Shaping a nanobody against a bacterial phosphoesterase

The starting design is a 118-residue nanobody set against the strands and loops of a bacterial phosphoesterase.

Target: MKKLAVISDIHDNLANLDKALQYILKKTEVNYLIFTGDGQSFEVWQKIDQLPFPTFGAIGNADVTLVDRLKDLKNIKIFDPLGKIEIANRKIIFNHYPDIVKQALNSTEKKYDLALHGHTHQPWEEYYQGTRILNPGNIANLLYSPSFALIDLDDMKSKLIFLNEI

Starting nanobody: QVQLQESGGGLVQAGGSLRLSCAASGTVDRFFYAGWYRQAPGKERELVAGINEDGNTNYADSVKSRFTISRDNAKNTVYLQMNSLKPEDTAVYYCAAFSDESPSKEYWGQGTQVTVSS

Predicted starting complex, target first:
């Protein structure tokens, strides 16, 4: 079983981050995590960096002042300007911004199984040029109820998890 | 390119112990994550244990308290100590890792057979 958690837009809400990570670690069998950015504080990034499974990240607009400090993190792998990974035989791209992932899909002859972003805080799913684009929503509880996504990499089905329901 | 090689598998009686090793060869810098997976005949491959660069670990419920993952960063080697083995632990065990140098892709070993007889 190969499960991916996707989180985004935490904006220094450590309480909500702790709630999400506790659920992921105790109630799910997640094998991978992608963080699409906007931790806003180094403490958020440090907590994500301590996860005991492969973790990948993108820089958000709220993280620009942290970039030099983020280089000291050992476990999370941060991609800029575009995340490209292959896990569980799925090709995944990600960035904080929806426009960047769409630009990448426009300019590639290769197909991807999934494109991930954040930034808008809204949980969202669409198809763009044959590739699914997904936003997990925001952990911060800004503009929209706080959420994250779980994706089964075997069948690519996704589930949105709302923090007020866990 | 990273190549992973498992060793330490074999036949053991129930209640016995084995220690698996996973060594990297090629142009390997360091692993930011490594794990042991297993696949029994007719079953899906499942995570057994994982360890990140700082030594934080996770374990499948079925192996907690019996198996211990560890790593030696100086040797780029990951270990799985398997105690109190049961026939249900019979499987091919695979090492997998993400390298710092090539973080986009998970590398897999060829697997080593562990057979636990009753």
């Amino acid at each position: 079983m190969k499960k991916l958690a996707v989180i985004s837009d935490i904006h220094d809400n450590l309480a909500n981050l702790d709630k999400a990570l506790q659920y992921i670690l105790k109630k799910t069998e997640v094998n991978y995590l992608i963080f699409t950015g906007d931790g806003q504080s180094f403490e958020v990034w440090q907590k994500i960096d301590q996860l005991p499974f492969p973790t990948f990240g993108a820089i958000g607009n709220a993280d620009v002042t942290l970039v030099d400090r983020l280089k000291d993190l050992k476990n999370i792998k941060i991609f800029d300007p575009l995340g490209k990974i292959e896990i569980a035989n799925r090709k995944i791209i990600f960035n904080h911004y929806p426009d960047i992932v769409k630009q990448a899909l426009n300019s590639t002859e290769k197909k991807y199984d999934l494109a991930l972003h954040g930034h808008t805080h809204q949980p969202w799913e669409e198809y763009y040029q044959g590739t699914r684009i997904l936003n997990p929503g925001n952990i911060a509880n800004l503009l929209y109820s706080p959420s994250f996504a779980l994706i089964d990499l075997d069948d690519m089905k996704s589930k949105l998890i709302f923090l007020n329901e866990i | 390119q990273v190549q992973l090689q498992e060793s330490g598998g074999g036949l053991v009686q129930a209640g016995g112990s084995l220690r698996l090793s996973c060594a990297a060869s090629g142009t390997v810098d360091r692993f930011f994550y490594a794990g042991w997976y297993r696949q029994a005949p007719g079953k899906e491959r499942e995570l057994v244990a994982g360890i990140n660069e700082d030594g934080n670990t996770n374990y499948a419920d079925s192996v907690k308290s019996r198996f211990t993952i560890s790593r030696d960063n100086a040797k780029n080697t990951v270990y799985l100590q398997m105690n109190s083995l049961k026939p249900e632990d019979t499987a091919v065990y695979y090492c997998a890792a993400f390298s710092d140098e090539s973080p986009s892709k998970e590398y897999w070993g060829q697997g080593t057979q562990v057979t636990v007889s009753s």

Numbering is sequential along each chain, without an antibody scheme. All structures and binding effects here are computed, and none is measured.

The nanobody's CDR1 and CDR2 loops cover target P52, F53, P54 and N75. In CDR3, F98 nestles against target Y32, P54, F56 and I87, while D100 forms a salt bridge with target K77. Each variant alters the current lead, the best nanobody so far.

Problem: What do Y33→I in CDR1, N56→F in CDR2 and S104→K in CDR3 do together?

Solution: The calculation strongly disfavors them and finds no reliable binding arrangement. Y33 and N56 had rested on target P52, and S104 had hydrogen-bonded to the target's K84–E86 strand. No single substitution can be blamed.

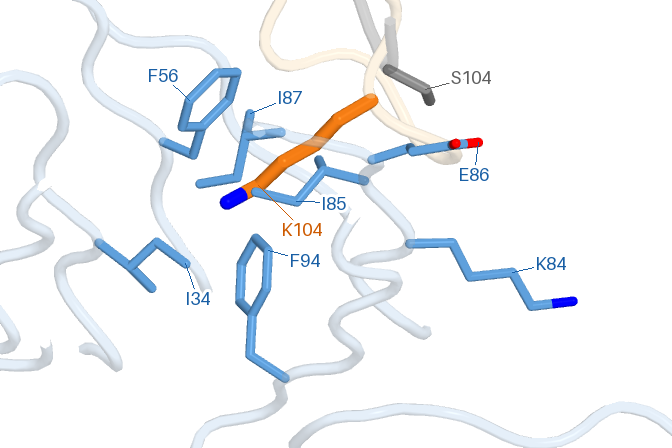
S104→K laid onto the earlier pose near target K84, I85 and E86, with the old side chain gray, the new one orange and target residues blue. Dashes in these pictures mark polar contacts in a single prediction; the discussion ignores those that don't recur across predictions.

Problem: How does D54→S in CDR2 fare?

Solution: It is predicted to improve binding and becomes the current lead. Serine keeps the hydrogen bonds to target N75 while removing a negative charge beside target D49, which probably relieves repulsion.

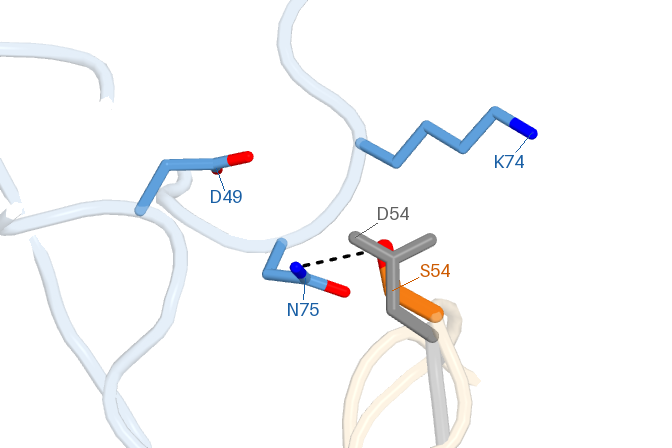
D54→S beside target D49, K74 and N75.

Problem: What about T57→V and N58→T in CDR2, with D100→G?

Solution: Predicted binding falls sharply. Positions 57 and 58 sit by target P52 much as before, but glycine cannot form the salt bridge to target K77, and P103 slides off target K77 and F79. The lost charge pair is a plausible cause.

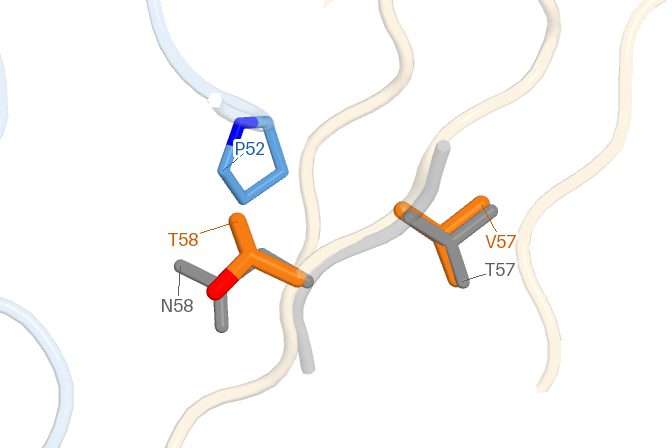
N58→T and T57→V near target P52.

Problem: Can leucine replace proline in CDR3, with P103→L?

Solution: This is predicted to impair binding severely. Proline lay against target K77 and F79, whereas leucine finds no lasting contact and its neighbors rearrange. Proline's rigid ring may hold the loop in shape.

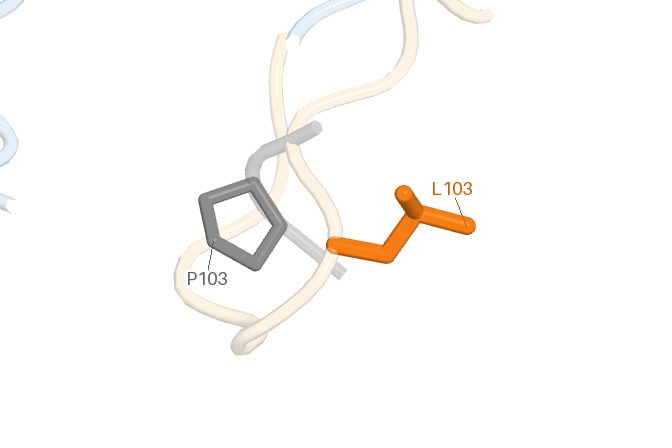
P103→L, with the old binder laid onto the new pose and no target residue close enough to draw.

Problem: What follows from S54→Q, D100→Q and P103→M?

Solution: The calculation disfavors the set heavily. The nanobody shifts, pulling Y33 off the target's P52–P54 patch. Position 54 loses its bonds to target N75, the salt bridge disappears, and methionine settles elsewhere, around target K84 and Y112.

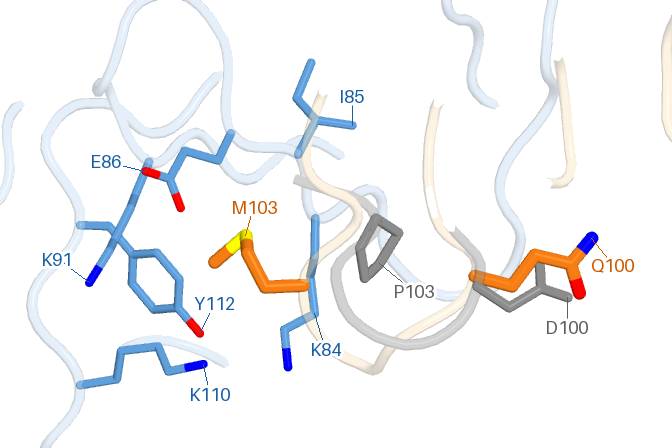
P103→M and D100→Q, with the old binder laid onto the new pose, near target K84, I85, K91 and Y112.

Problem: How does the interface take S54→Y with S104→I?

Solution: Binding is predicted to be far weaker. Tyrosine hydrogen-bonds to target D49 and K74, and isoleucine reaches target F56, K77 and F79. However, the hydrogen bonds from positions 53 and 54 to target N75 vanish, and P103 leaves target K77. The added bulk may displace more useful contacts.

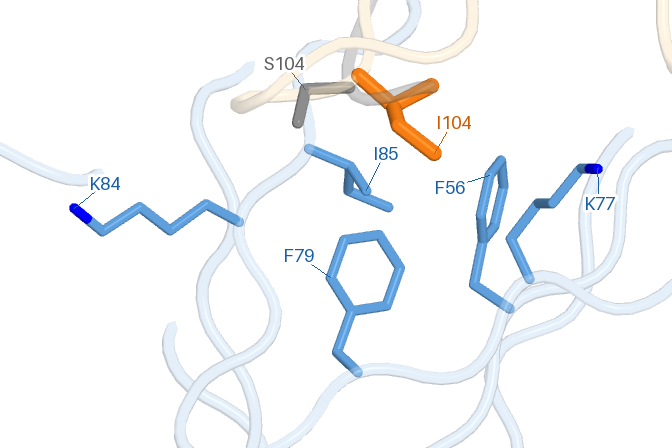
S104→I among target F56, K77 and F79.

Problem: What happens with N52→D and S54→A in CDR2, plus D100→H?

Solution: They are strongly disfavored by the calculation, which yields no trustworthy pose. The original residues bonded to target L51, N75 and K77, respectively, so several polar anchors change at once.

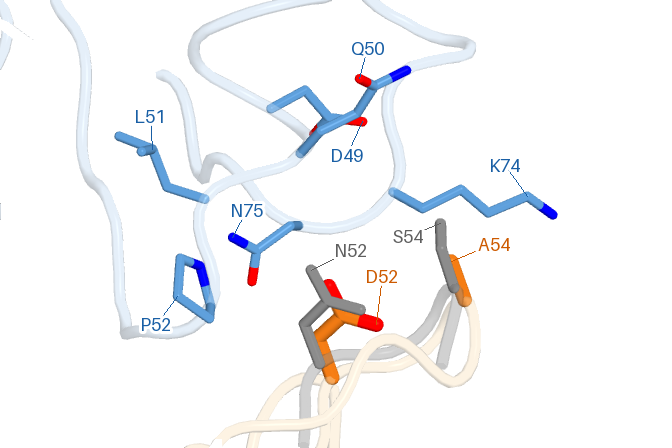
N52→D and S54→A near target D49, L51 and N75.

Problem: Does E106→Q in CDR3 matter?

Solution: Predicted binding is essentially unchanged, and the lead stays. Glutamine only grazes target Y32, so glutamate's hydrogen bond there seems dispensable.

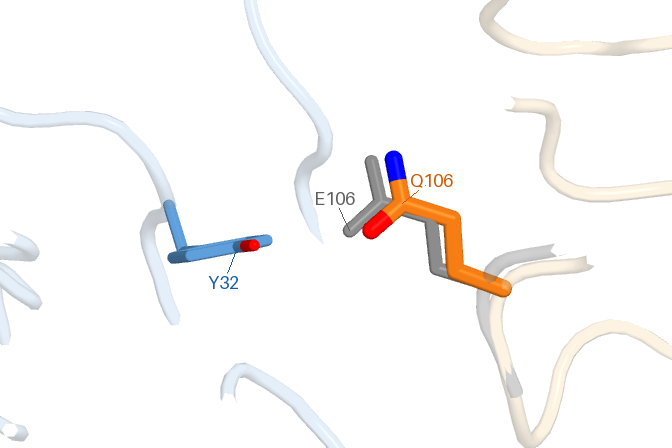
E106→Q beside target Y32.

Problem: What is the effect of F32→K in CDR1 with F98→A?

Solution: The pair is predicted to impair binding greatly. Both rings had pressed on target F56. Lysine turns to target K74 and N75, while alanine retains only target P54. Uncovering this hydrophobic surface probably explains the loss.

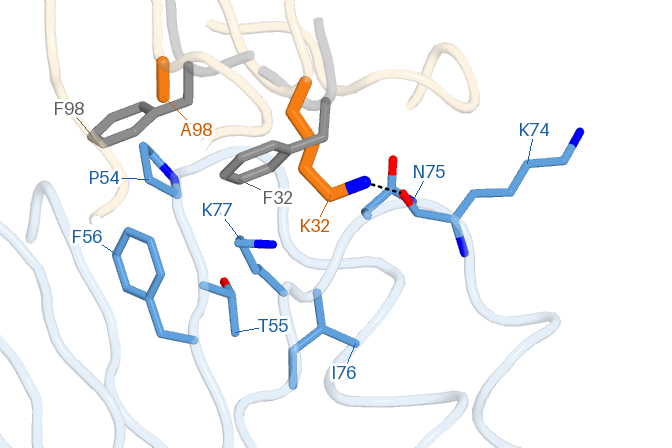
F32→K and F98→A near target P54, F56, K74 and N75.

Problem: What about E53→Y in CDR2 with S104→G?

Solution: The calculation favors this variant, and both substitutions enter the lead. Tyrosine keeps the backbone bond to target N75 and leans on target K74, whose backbone now also bonds to nanobody R30. Glycine gives up the bond to target K84 but preserves backbone pairing with target E86. Either substitution could account for the gain.

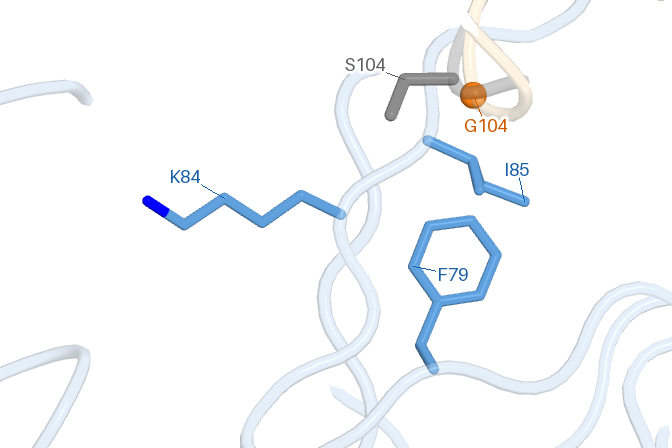
S104→G near target F79, K84 and I85.

Problem: How do Y33→W and A34→M in CDR1 combine with N58→Q?

Solution: Predicted binding improves, and all three are carried forward. Tryptophan covers target F53 and P54 and hydrogen-bonds to the target's P52 backbone, as its ring NH allows. The longer glutamine reaches target F53 and the V30 backbone. Methionine makes no lasting target contact, and Y53 slips off target K74. The individual contributions are unresolved.

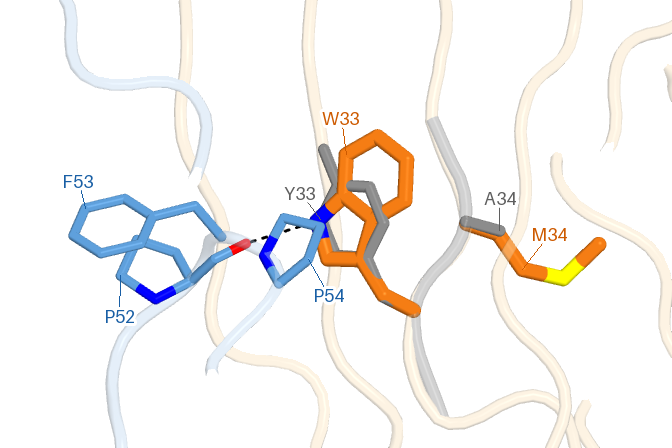
Y33→W and A34→M near target P52, F53 and P54.

Problem: Where do R30→H in CDR1 and Q58→A take the design?

Solution: The calculation sees little difference, so neither is kept. Histidine retains the bond to target K74 and eases the like-charge pairing with target K77, while alanine loses target V30 and F53. These effects may cancel, or both may be small.

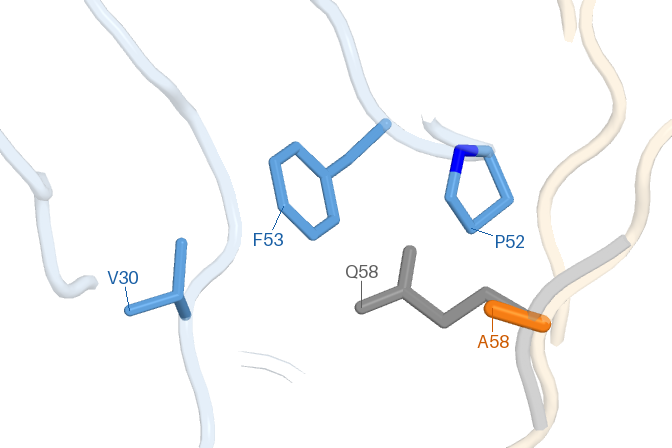
Q58→A near target V30, P52 and F53.

Problem: How does N52→L fare alone?

Solution: It is predicted to impair binding. Leucine touches target P52 and N75 but cannot replace asparagine's hydrogen bond to the target's L51 backbone. Y53 and S54 also lose their backbone bonds to target N75, suggesting that asparagine positions CDR2.

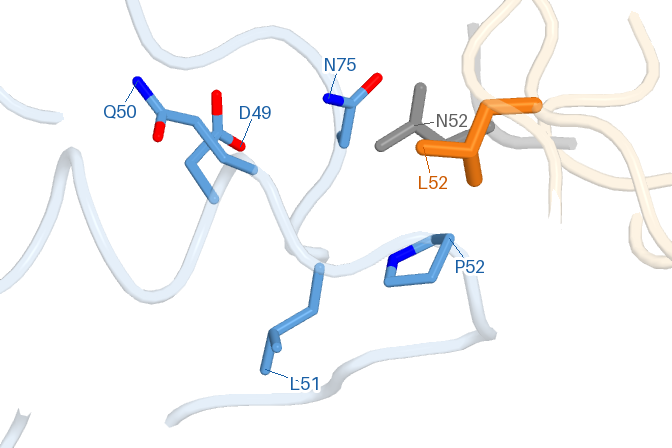
N52→L beside target L51, P52 and N75.

Problem: What comes of P103→M with G104→K?

Solution: The calculation disfavors them. Methionine still lies on target K77 and F79, and lysine still pairs with the target's E86 backbone, so the contacts do not explain the decline.

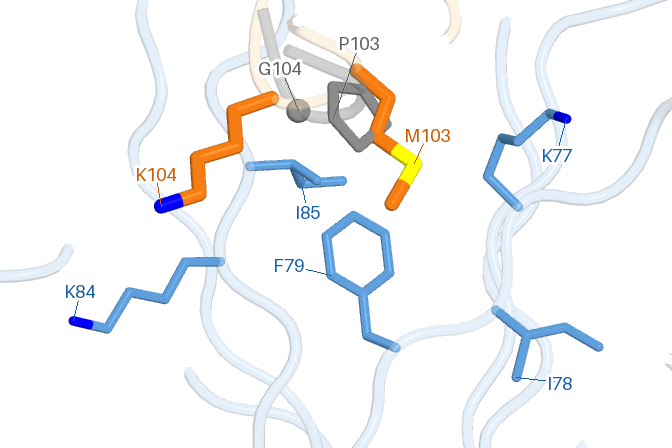
P103→M and G104→K near target K77, F79 and K84.

Problem: What if R30→H accompanies F32→Q?

Solution: Predicted binding weakens. Histidine now only brushes target K74. Glutamine trades the ring's contact with target F56 and K77 for backbone hydrogen bonds to target T55 and N75, and P103 shifts away from target F79. Since R30→H was tolerated in another pairing, the lost ring is the likelier cause.

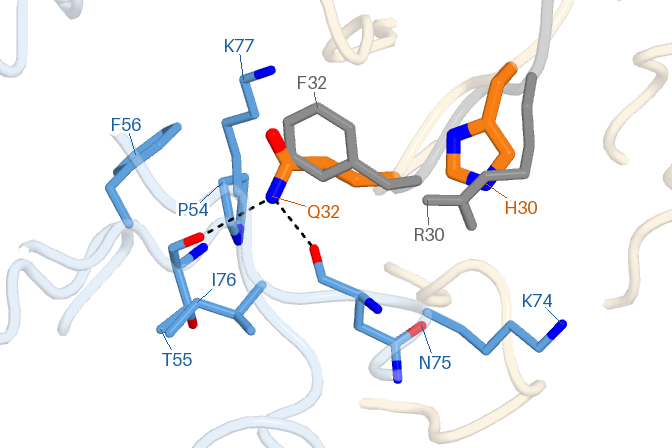
F32→Q and R30→H near target T55, F56, K74 and N75.

Problem: What does T57→V do by itself?

Solution: It leaves predicted binding about level and is not adopted. Both side chains only skim target P52, which suggests valine contributed little to the earlier drop with N58→T and D100→G.

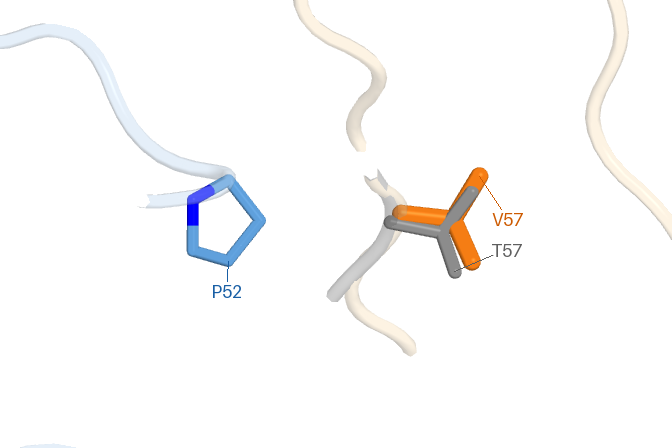
T57→V near target P52.

Problem: How is G50→W in CDR2 received?

Solution: It is heavily disfavored by the calculation. Where glycine hardly met the target, tryptophan hydrogen-bonds to target P52 and lies against target F53, while N56 loses target Q50. The contacts hardly explain so large a drop, though the ring may crowd the interface.

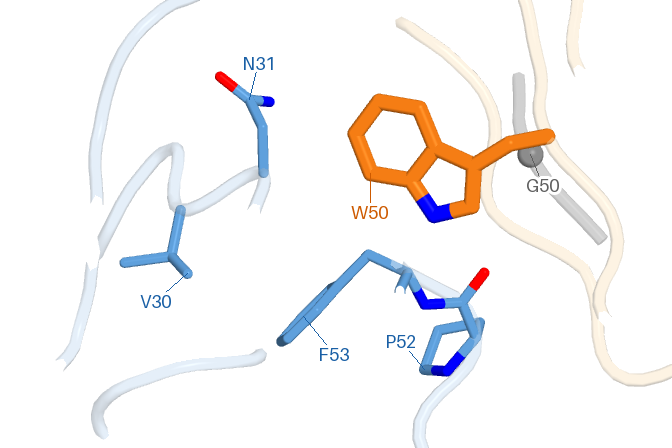
G50→W beside target P52 and F53.

Problem: What do R30→S, Q58→R and, in CDR3, E101→D accomplish?

Solution: Predicted binding holds roughly steady, and the lead stands. Serine lets go of target K74, while arginine extends its hydrogen bonding beyond target V30 to the backbone of target I24, L25 and T28. Position 101 has no lasting contact in either form.

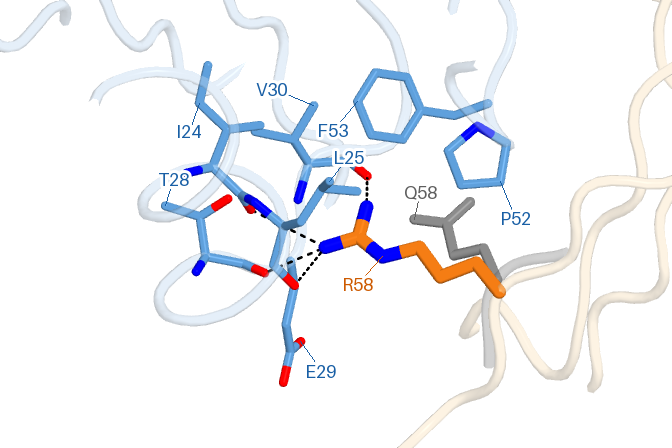
Q58→R near target I24, L25, T28 and V30.

The best design overall carries Y33→W, A34→M, E53→Y, D54→S, N58→Q and S104→G. The calculation favors it far above the start and models its interface confidently.

Final nanobody: QVQLQESGGGLVQAGGSLRLSCAASGTVDRFFWMGWYRQAPGKERELVAGINYSGNTQYADSVKSRFTISRDNAKNTVYLQMNSLKPEDTAVYYCAAFSDESPGKEYWGQGTQVTVSS

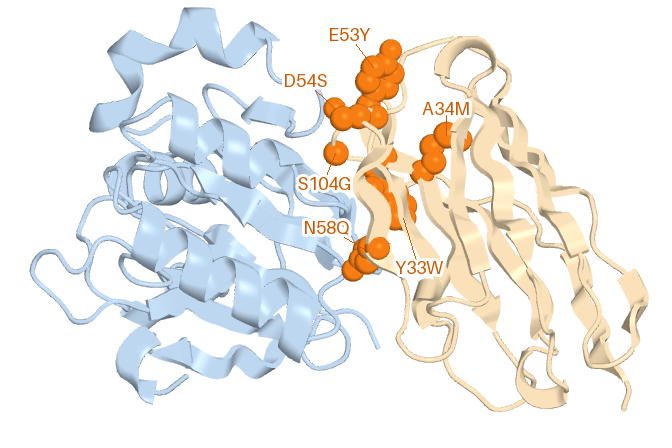
The final complex, with the target pale blue, the binder pale orange and side chains that differ from the start as orange spheres.

Against this target, the predictions favor an aromatic core: binder F32 and F98 over target F56, and W33 on the target's P52–P54 patch. In CDR2, they favor hydrogen-bonding asparagine at 52 and small, neutral serine at 54, which holds target N75 without repelling target D49. In CDR3, they favor proline at 103 against target K77 and F79. The D100 salt bridge and a small residue at 104, whose backbone pairs with target E86, also look useful, though neither was tested alone.

Binder positions 30, 57, 58, 101 and 106 appear more forgiving. The predictions argue against negative charge beside target D49, stripping out the aromatic rings, and bulky side chains at binder positions 50, 54 and 104, even when they add contacts.